The target is a gluconate 2-dehydrogenase subunit 3 family protein from Chloroflexota.

Target sequence: MSDAPAALDDQDFMDALFDLVIPPSASGELPGAGALGLSAAVATALQADPLLGPLVEAGVQAVREAALTQHPEGLPSMTPQAGTKVIEAQLNSSHPLLIMGLARYLYAAYYQHPRILEGIGELPRPPFPEGFDVEETDAGLLEKLQARRKTL

Starting minibinder: MSERRRRMRRLARHAVERALQSGLDPSIPALKAILAGLVDRYFSGGVDNPEVLREAEEVVAEVVEELR

Predicted complex (target, then binder):
């Protein structure tokens, strides 16, 4: 039981964690996942998942606590190398599914973000589903039909 | 190759390359499924479409093999 699901609600911690999972691109053109304001959406998605939610929650709490034993401000104050070692220790001990469980929701949120989609040459929203043509409006078609009738 | 499949490959390539750059192994089935899922979600618009999902899975698997 948790009276304080502090890790998922700790935006600074979650953003630092996200930057370790999806860091800025090597070219610097795409930001890391921690720079996109994804923490609330990811936390909400995890809390709605009755299987992965508790597993990831326990793992991120363990990472947060371990980081605090090393640094007074926790993960946000740590170098990427030190933070990664904290995560690896949790993966190698009590939380082997932490990263894949988190990635399920983090990658989905990251690659739906307009900044990321635009950076890879896609539209900031989903394309039309397969099988749909670009629709003419009913008004546009009706206008064409009415114009033809008047000239007759 | 269809225009949609070309766009799927472009998205998948970016996602697989970023996973590799992050130190993750996209040949692991769980990660491959995650990457296929994000491609499927984008191109299906969140609507259940088995053809889009199957194509997304094929494309991600192809890209993973190409970037090995």
């Amino acid at each position: 039981m948790s009276d304080a699901p502090a890790a998922l609600d700790d935006q600074d911690f979650m953003d630092a964690l996200f930057d370790l999972v999806i860091p800025p691109s090597a070219s610097g053109e795409l930001p890391g996942a921690g720079a996109l304001g994804l923490s609330a959406a990811v936390a909400t998605a995890l809390q709605a998942d009755p299987l992965l939610g508790p597993l990831v929650e326990a793992g991120v709490q363990a990472v947060r606590e371990a980081a605090l034993t090393q640094h007074p401000e926790g993960l946000p104050s740590m170098t990427p190398q030190a933070g990664t070692k904290v995560i690896e220790a949790q993966l190698n001990s009590s939380h082997p599914l932490l990263i894949m469980g988190l990635a399920r929701y983090l990658y989905a949120a990251y690659y739906q973000h307009p900044r990321i989609l635009e950076g890879i040459g896609e539209l900031p929203r989903p394309p039309f589903p397969e099988g749909f043509d670009v629709e003419e409006t009913d008004a546009g078609l009706l206008e064409k039909l009415q114009a033809r009738r008047k000239t007759l | 190759m269809s225009e949609r499949r070309r766009r799927m490959r472009r998205l998948a390539r970016h996602a697989v390359e970023r996973a590799l750059q992050s130190g993750l192994d996209p040949s692991i089935p769980a990660l491959k499924a995650i990457l296929a899922g994000l491609v499927d979600r984008y191109f299906s618009g969140g609507v259940d479409n088995p053809e889009v999902l199957r194509e997304a899975e094929e494309v991600v698997a192809e890209v993973v093999e190409e970037l090995r």

Every structure and binding outcome here is computed, and none has been measured.

The first mutant changes the binder from R to T at position 7 and L to I at position 24, and computed binding goes down sharply. In the first helix, T7 still touches the target's E122 but cannot form the arginine's salt bridge. In the loop, residue 24 leaves the target's Y107 for a patch around L20, V21 and I99. The pose shifts, and binder R10 loses its hydrogen bonds to the target backbone. The starting design remains the incumbent.

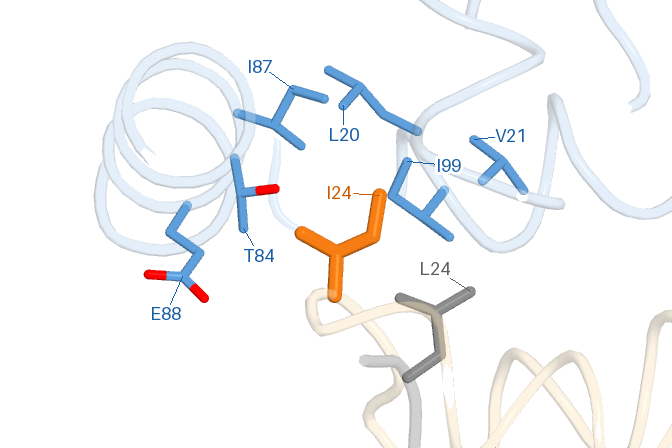
L to I at position 24 near the target's L20, V21 and I99, with the old binder laid onto the new pose (old side chain gray, new orange, target residues blue). Each close-up shows one of several predicted models, with close polar atoms joined by dashes; a bond that most other predictions lack is treated as absent in the text.

S to M at position 22, with A to Q at position 30, is predicted to diminish binding greatly. Binder S22 was hydrogen bonded to the backbone of the target's V21, while A30 only grazed the target's M100. Methionine has no hydroxyl to offer, which may matter, but the mutant cannot be placed reliably enough to tell.

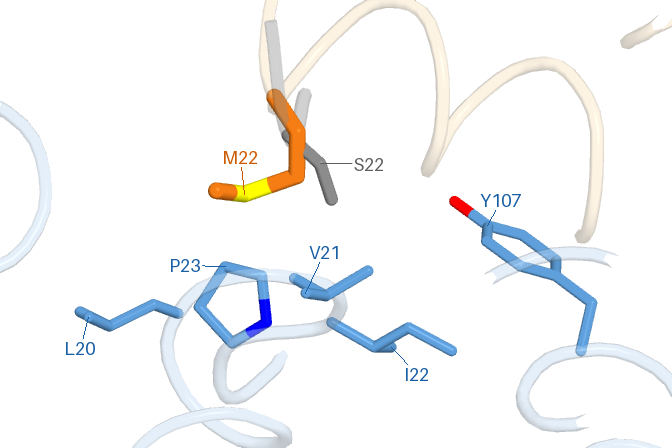
S to M at position 22 near the target's V21 and P23, with the mutant laid onto the earlier pose.

With L to F at position 24 and A to I at position 30, predicted binding is reduced. The new ring trades the target's Y107 for V21, I99 and M100, and binder I30 also settles against M100. These are reasonable hydrophobic pairings, so the contacts give no clear cause.

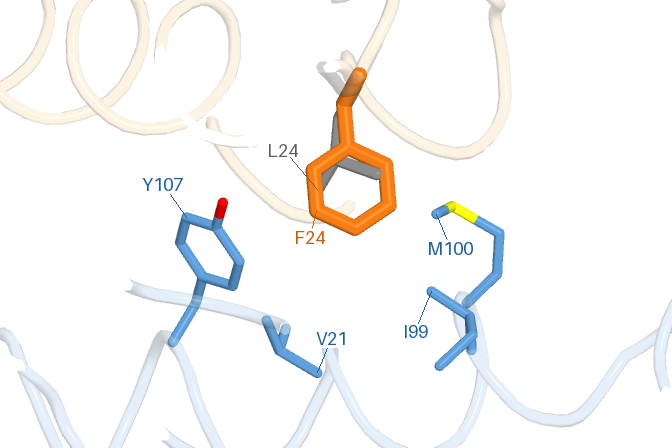
L to F at position 24, with the target's V21, I99, M100 and Y107.

Next come R to L at position 10 and R to N at position 18, which are expected to hurt badly. No dependable complex emerges. Binder R10 formed a salt bridge with the target's E122 and hydrogen bonded to the backbone of I120 and G121, while binder R18 bonded to the target's Y110 and P23 backbone. Leucine cannot make such bonds, and asparagine probably lacks the reach.

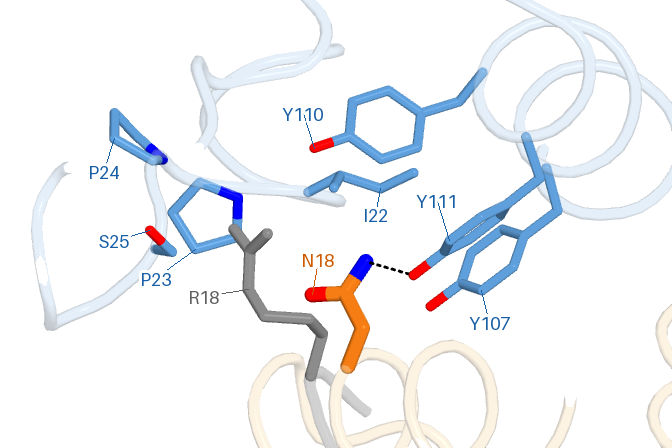
R to N at position 18, with the target's P23, S25 and Y110.

Computed binding also goes down steeply for L to M at position 24 with A to R at position 30. Binder M24 moves from the target's Y107 toward L20, V21, I87 and I99, and binder R30 lies along the target's I99 and M100, a nonpolar setting for a charge. The pose shifts, pulling binder L11 off the target's Y111 and I120, which may be part of the cost.

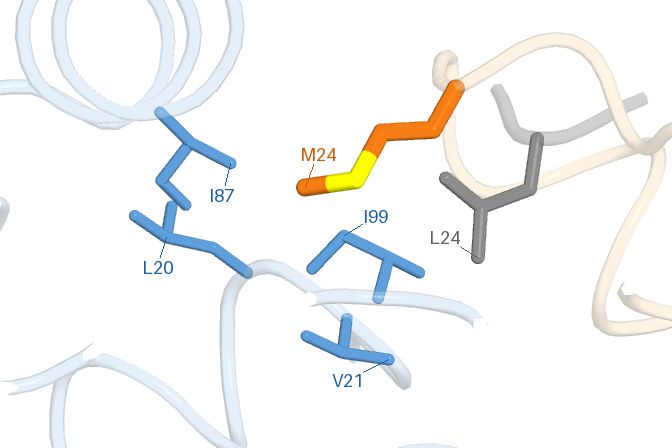
L to M at position 24 near the target's L20, V21, I87 and I99, with the old binder laid onto the new pose.

For H to G at position 14 with R to Q at position 18, predicted binding is much reduced. The placement is too uncertain to read. Glycine removes the side chain that rested on the target's I120 and tends to loosen a helix, while glutamine offers less reach than the arginine did. Either could be responsible.

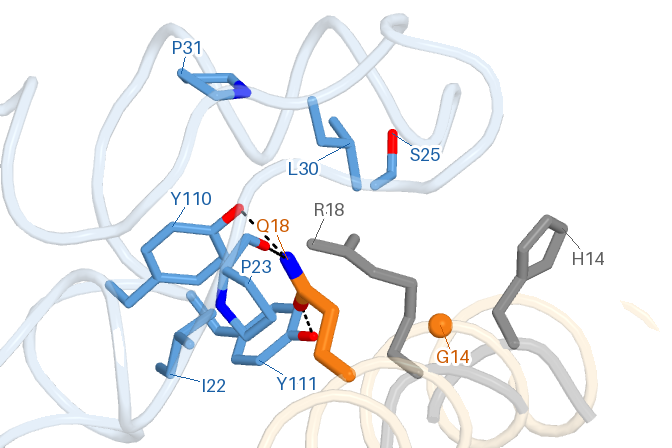
R to Q at position 18 and H to G at position 14, with the target's P23, Y110 and Y111.

A to M at position 15, together with N to R at position 49, is expected to hurt. Binder loop residue 49 makes no lasting target contact in either form. Alanine 15 sat against the target's Y111, and the methionine reaches Y107 too, but the pose shifts and binder R10 and L11 lose their hold on the target's I120. There may be room here only for something small.

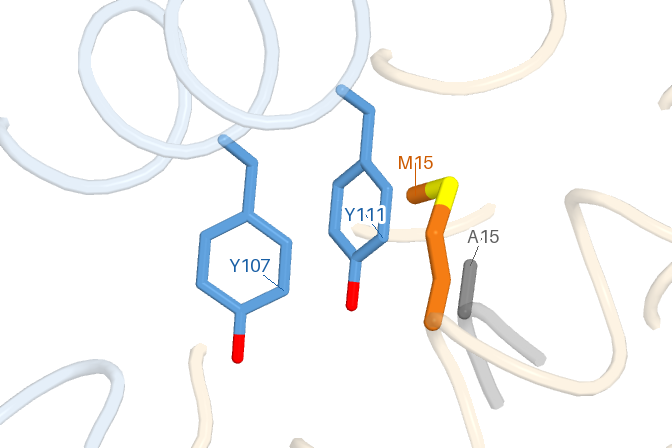
A to M at position 15, with the target's Y107 and Y111.

G to R at position 37 and L to A at position 38 are predicted to boost binding. In this stretch of the second helix, the glycine had no steady partner. The arginine lies against the target's R104 and hydrogen bonds to its backbone, despite their like charges. Residue 38 keeps the target's Y107 but gives up Y111, which now hydrogen bonds with binder H14 through a backbone group. Binder Q21 also engages the target's P23 and P24. The smaller side chain may let the helices seat better, though the two replacements cannot be separated. This mutant becomes the incumbent.

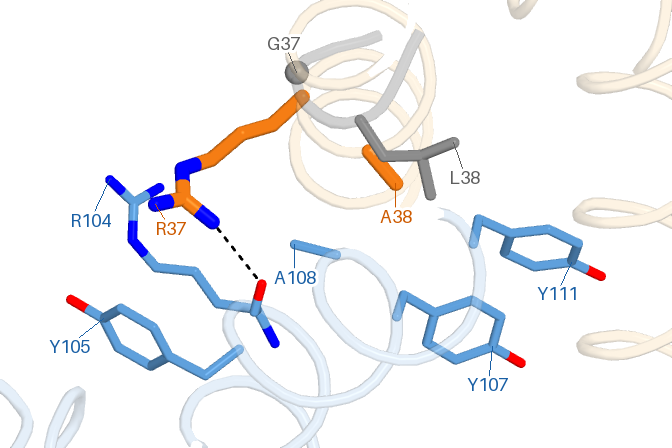
L to A at position 38 and G to R at position 37, with the target's R104, Y107 and Y111.

On that background, L to F at position 24 with F to Y at position 43 makes computed binding go down. Both old residues only brushed the target. Now the phenylalanine meets the target's V21, I99 and M100, and the tyrosine hydrogen bonds to E122. However, the newly won H14 bond to the target's Y111 and the Q21 contact with its P23 disappear, perhaps outweighing those additions.

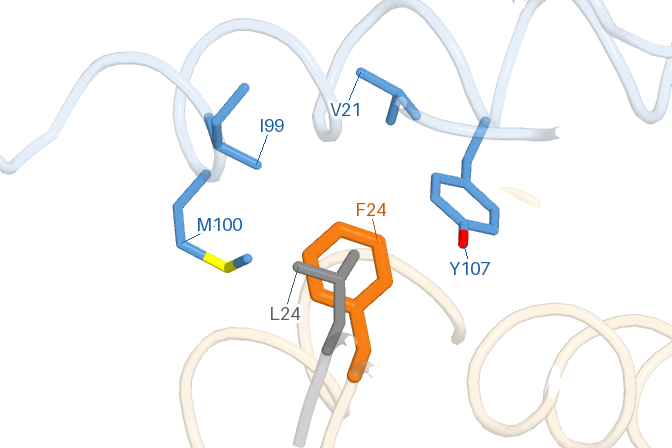
L to F at position 24, with the target's V21, I99 and M100.

Predicted binding is essentially unchanged by R to L at position 18 with G to D at position 45. The leucine gives up the arginine's hydrogen bonds for nonpolar contact with the target's I22, Y110 and Y111, and binder Q21 lets go. Meanwhile, the aspartate gives an idle loop position a salt bridge to the target's R125. Gains and losses may cancel, and the incumbent stays.

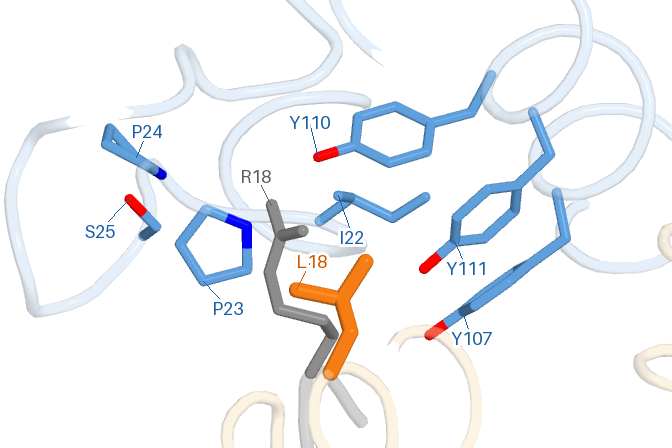
R to L at position 18, with the target's I22, Y110 and Y111.

I to M at position 34 and G to W at position 45 leave computed binding about level. Residue 34 keeps the target's A103 and R104 while exchanging M100 for Y107, and the tryptophan finds the target's P126 and P127. Aromatic rings pair well with proline, but this added surface brings no net benefit, and neither replacement is kept.

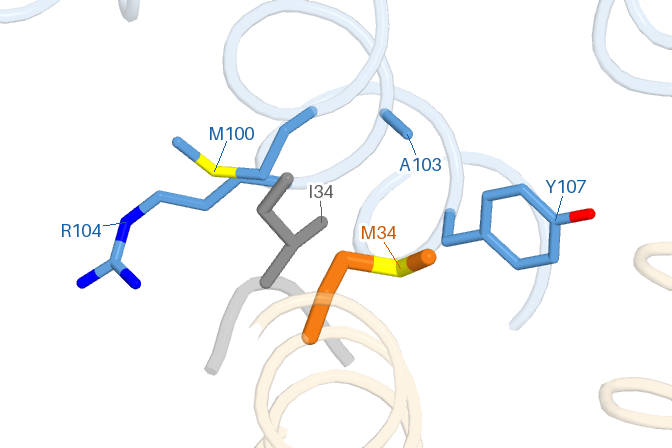
I to M at position 34, with the target's M100, A103, R104 and Y107.

Changing L to I at position 24 and L to I at position 35 is predicted to diminish binding. Residue 24 goes from a glancing contact to leaning on the target's V21 and I99, and residue 35 stays on the target's Y107. Yet the pose shifts and binder A38 loses that tyrosine. Branching close to the backbone may fit less comfortably than leucine's shape.

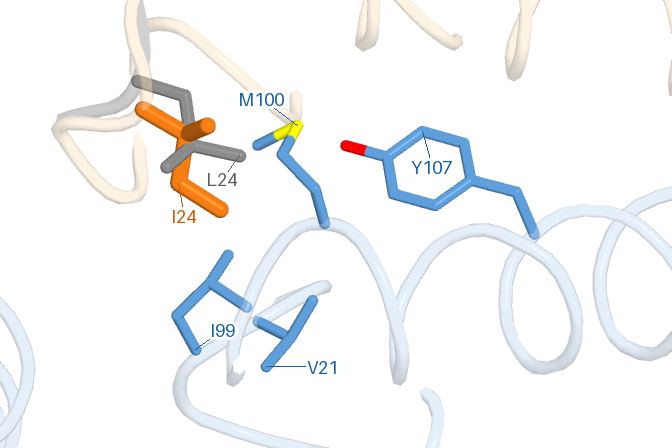
L to I at position 24, with the target's V21, I99 and Y107.

With R to G at position 7 and A to E at position 15, computed binding goes down a long way. There is no trustworthy pose to inspect. The glycine forfeits the salt bridge to the target's E122, and the glutamate would put bulk and charge where alanine fitted against the target's Y111.

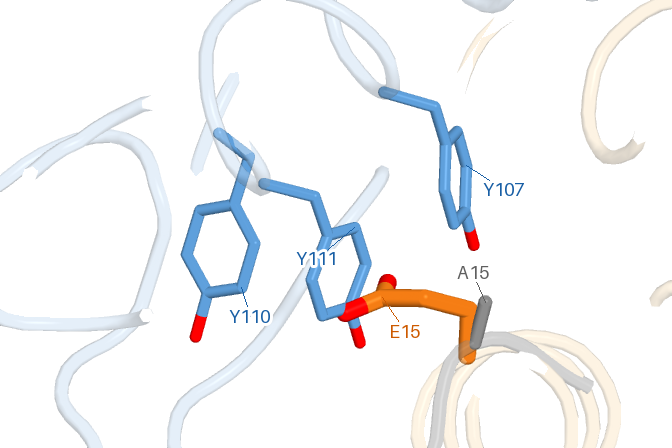
A to E at position 15 near the target's Y107 and Y111, with the mutant laid onto the earlier pose.

Predicted binding is improved by A to M at position 19 with L to M at position 31. Residue 19 retains a backbone-mediated hydrogen bond with the target's Y107 and now adds side-chain contact with it. Residue 31 rests on the target's M100 as before. Flexible methionine suits aromatic surfaces, so the added Y107 contact is a plausible cause, though it is not tested alone. Both replacements join the incumbent.

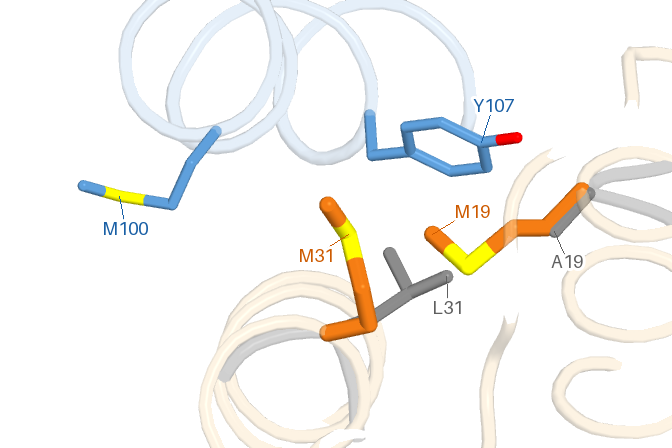
A to M at position 19 and L to M at position 31, with the target's Y107 and M100.

L to M at position 11 and A to M at position 38 make little difference to predicted binding. Residue 11 keeps the target's I120 but loses Y111, while residue 38 spreads from the target's Y107 onto A108 and Y111. Binder I34 slips off that Y107. Coverage seems merely redistributed, and the incumbent holds.

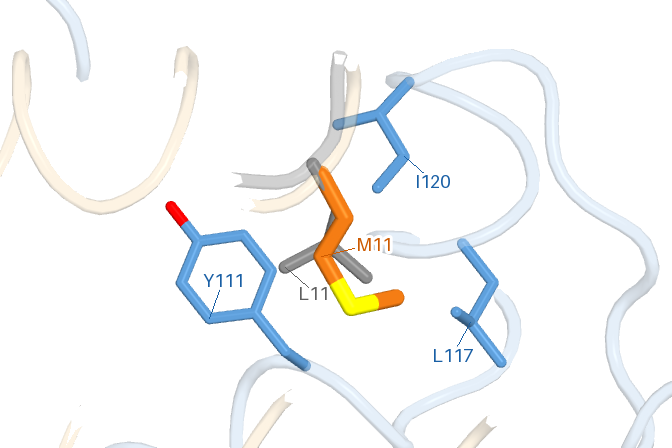
L to M at position 11, with the target's Y111 and I120.

L to I at position 11 with A to Y at position 38 is expected to hurt severely. The mutant yields no convincing pose. Since position 38 has accommodated leucine and methionine, length alone is an unlikely cause. A rigid ring may crowd the target's Y107 and Y111, or isoleucine may fit poorly where leucine bridged Y111 and I120.

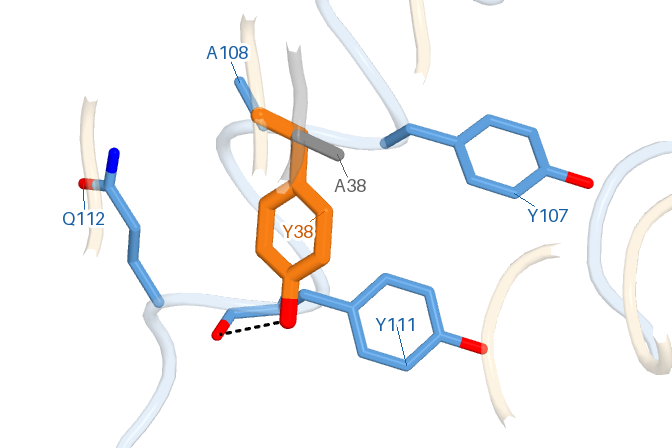
A to Y at position 38, with the target's Y107, A108 and Y111.

For R to E at position 7 with Y to K at position 42, predicted binding is reduced. The salt bridge to the target's E122 becomes a meeting of two negative charges, presumably repulsive. The lysine preserves the tyrosine's contact with the target's L117 and its bond to the L123 backbone, but loses E122. Binder R10 also drops its bond to the target's G121.

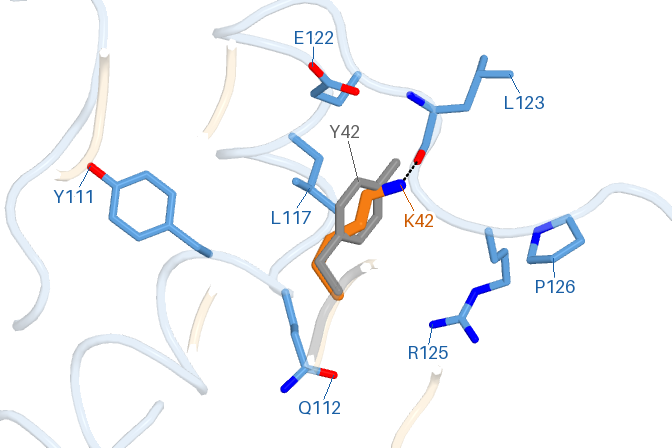
Y to K at position 42, with the target's L117, E122 and L123.

The best design overall carries A to M at position 19, L to M at position 31, G to R at position 37 and L to A at position 38. Its interface is confidently modelled, and its predicted binding is greatly improved over the start.

Final minibinder: MSERRRRMRRLARHAVERMLQSGLDPSIPAMKAILARAVDRYFSGGVDNPEVLREAEEVVAEVVEELR

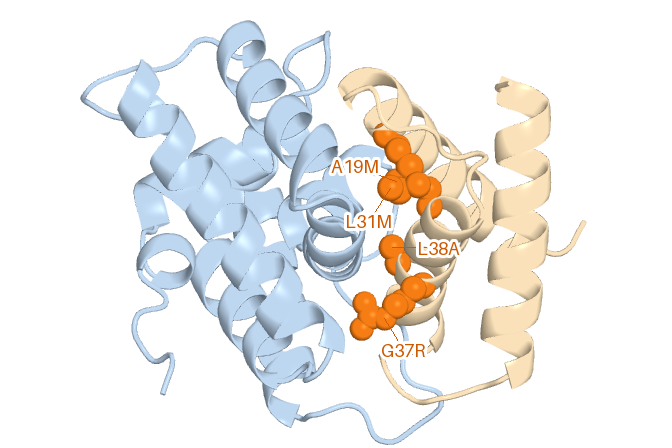
The whole final complex, with the target pale blue, the binder pale orange and side chains that differ from the start as orange spheres.

The predictions favor a hydrophobic core over the target's M100, Y107, Y111 and I120, supplied by binder L11, M19, M31, I34 and L35, with alanine at 15 and alanine or flexible methionine at 38. Around it, they favor arginines at binder positions 7 and 10 for the target's E122, arginine at 37 for the R104 backbone, and tyrosine at 42 beside the target's L117. Binder H14, Q21 and S22 add hydrogen bonds. Position 18 suits arginine, although leucine is tolerated alongside aspartate at 45.

Because replacements come in pairs, the warnings are provisional. The predictions argue against removing the positive charge near the target's E122, enlarging binder positions 15 or 30, shortening 18 to an amide, putting tyrosine at 38, or replacing leucine at 24, where additional contacts never come with better computed binding.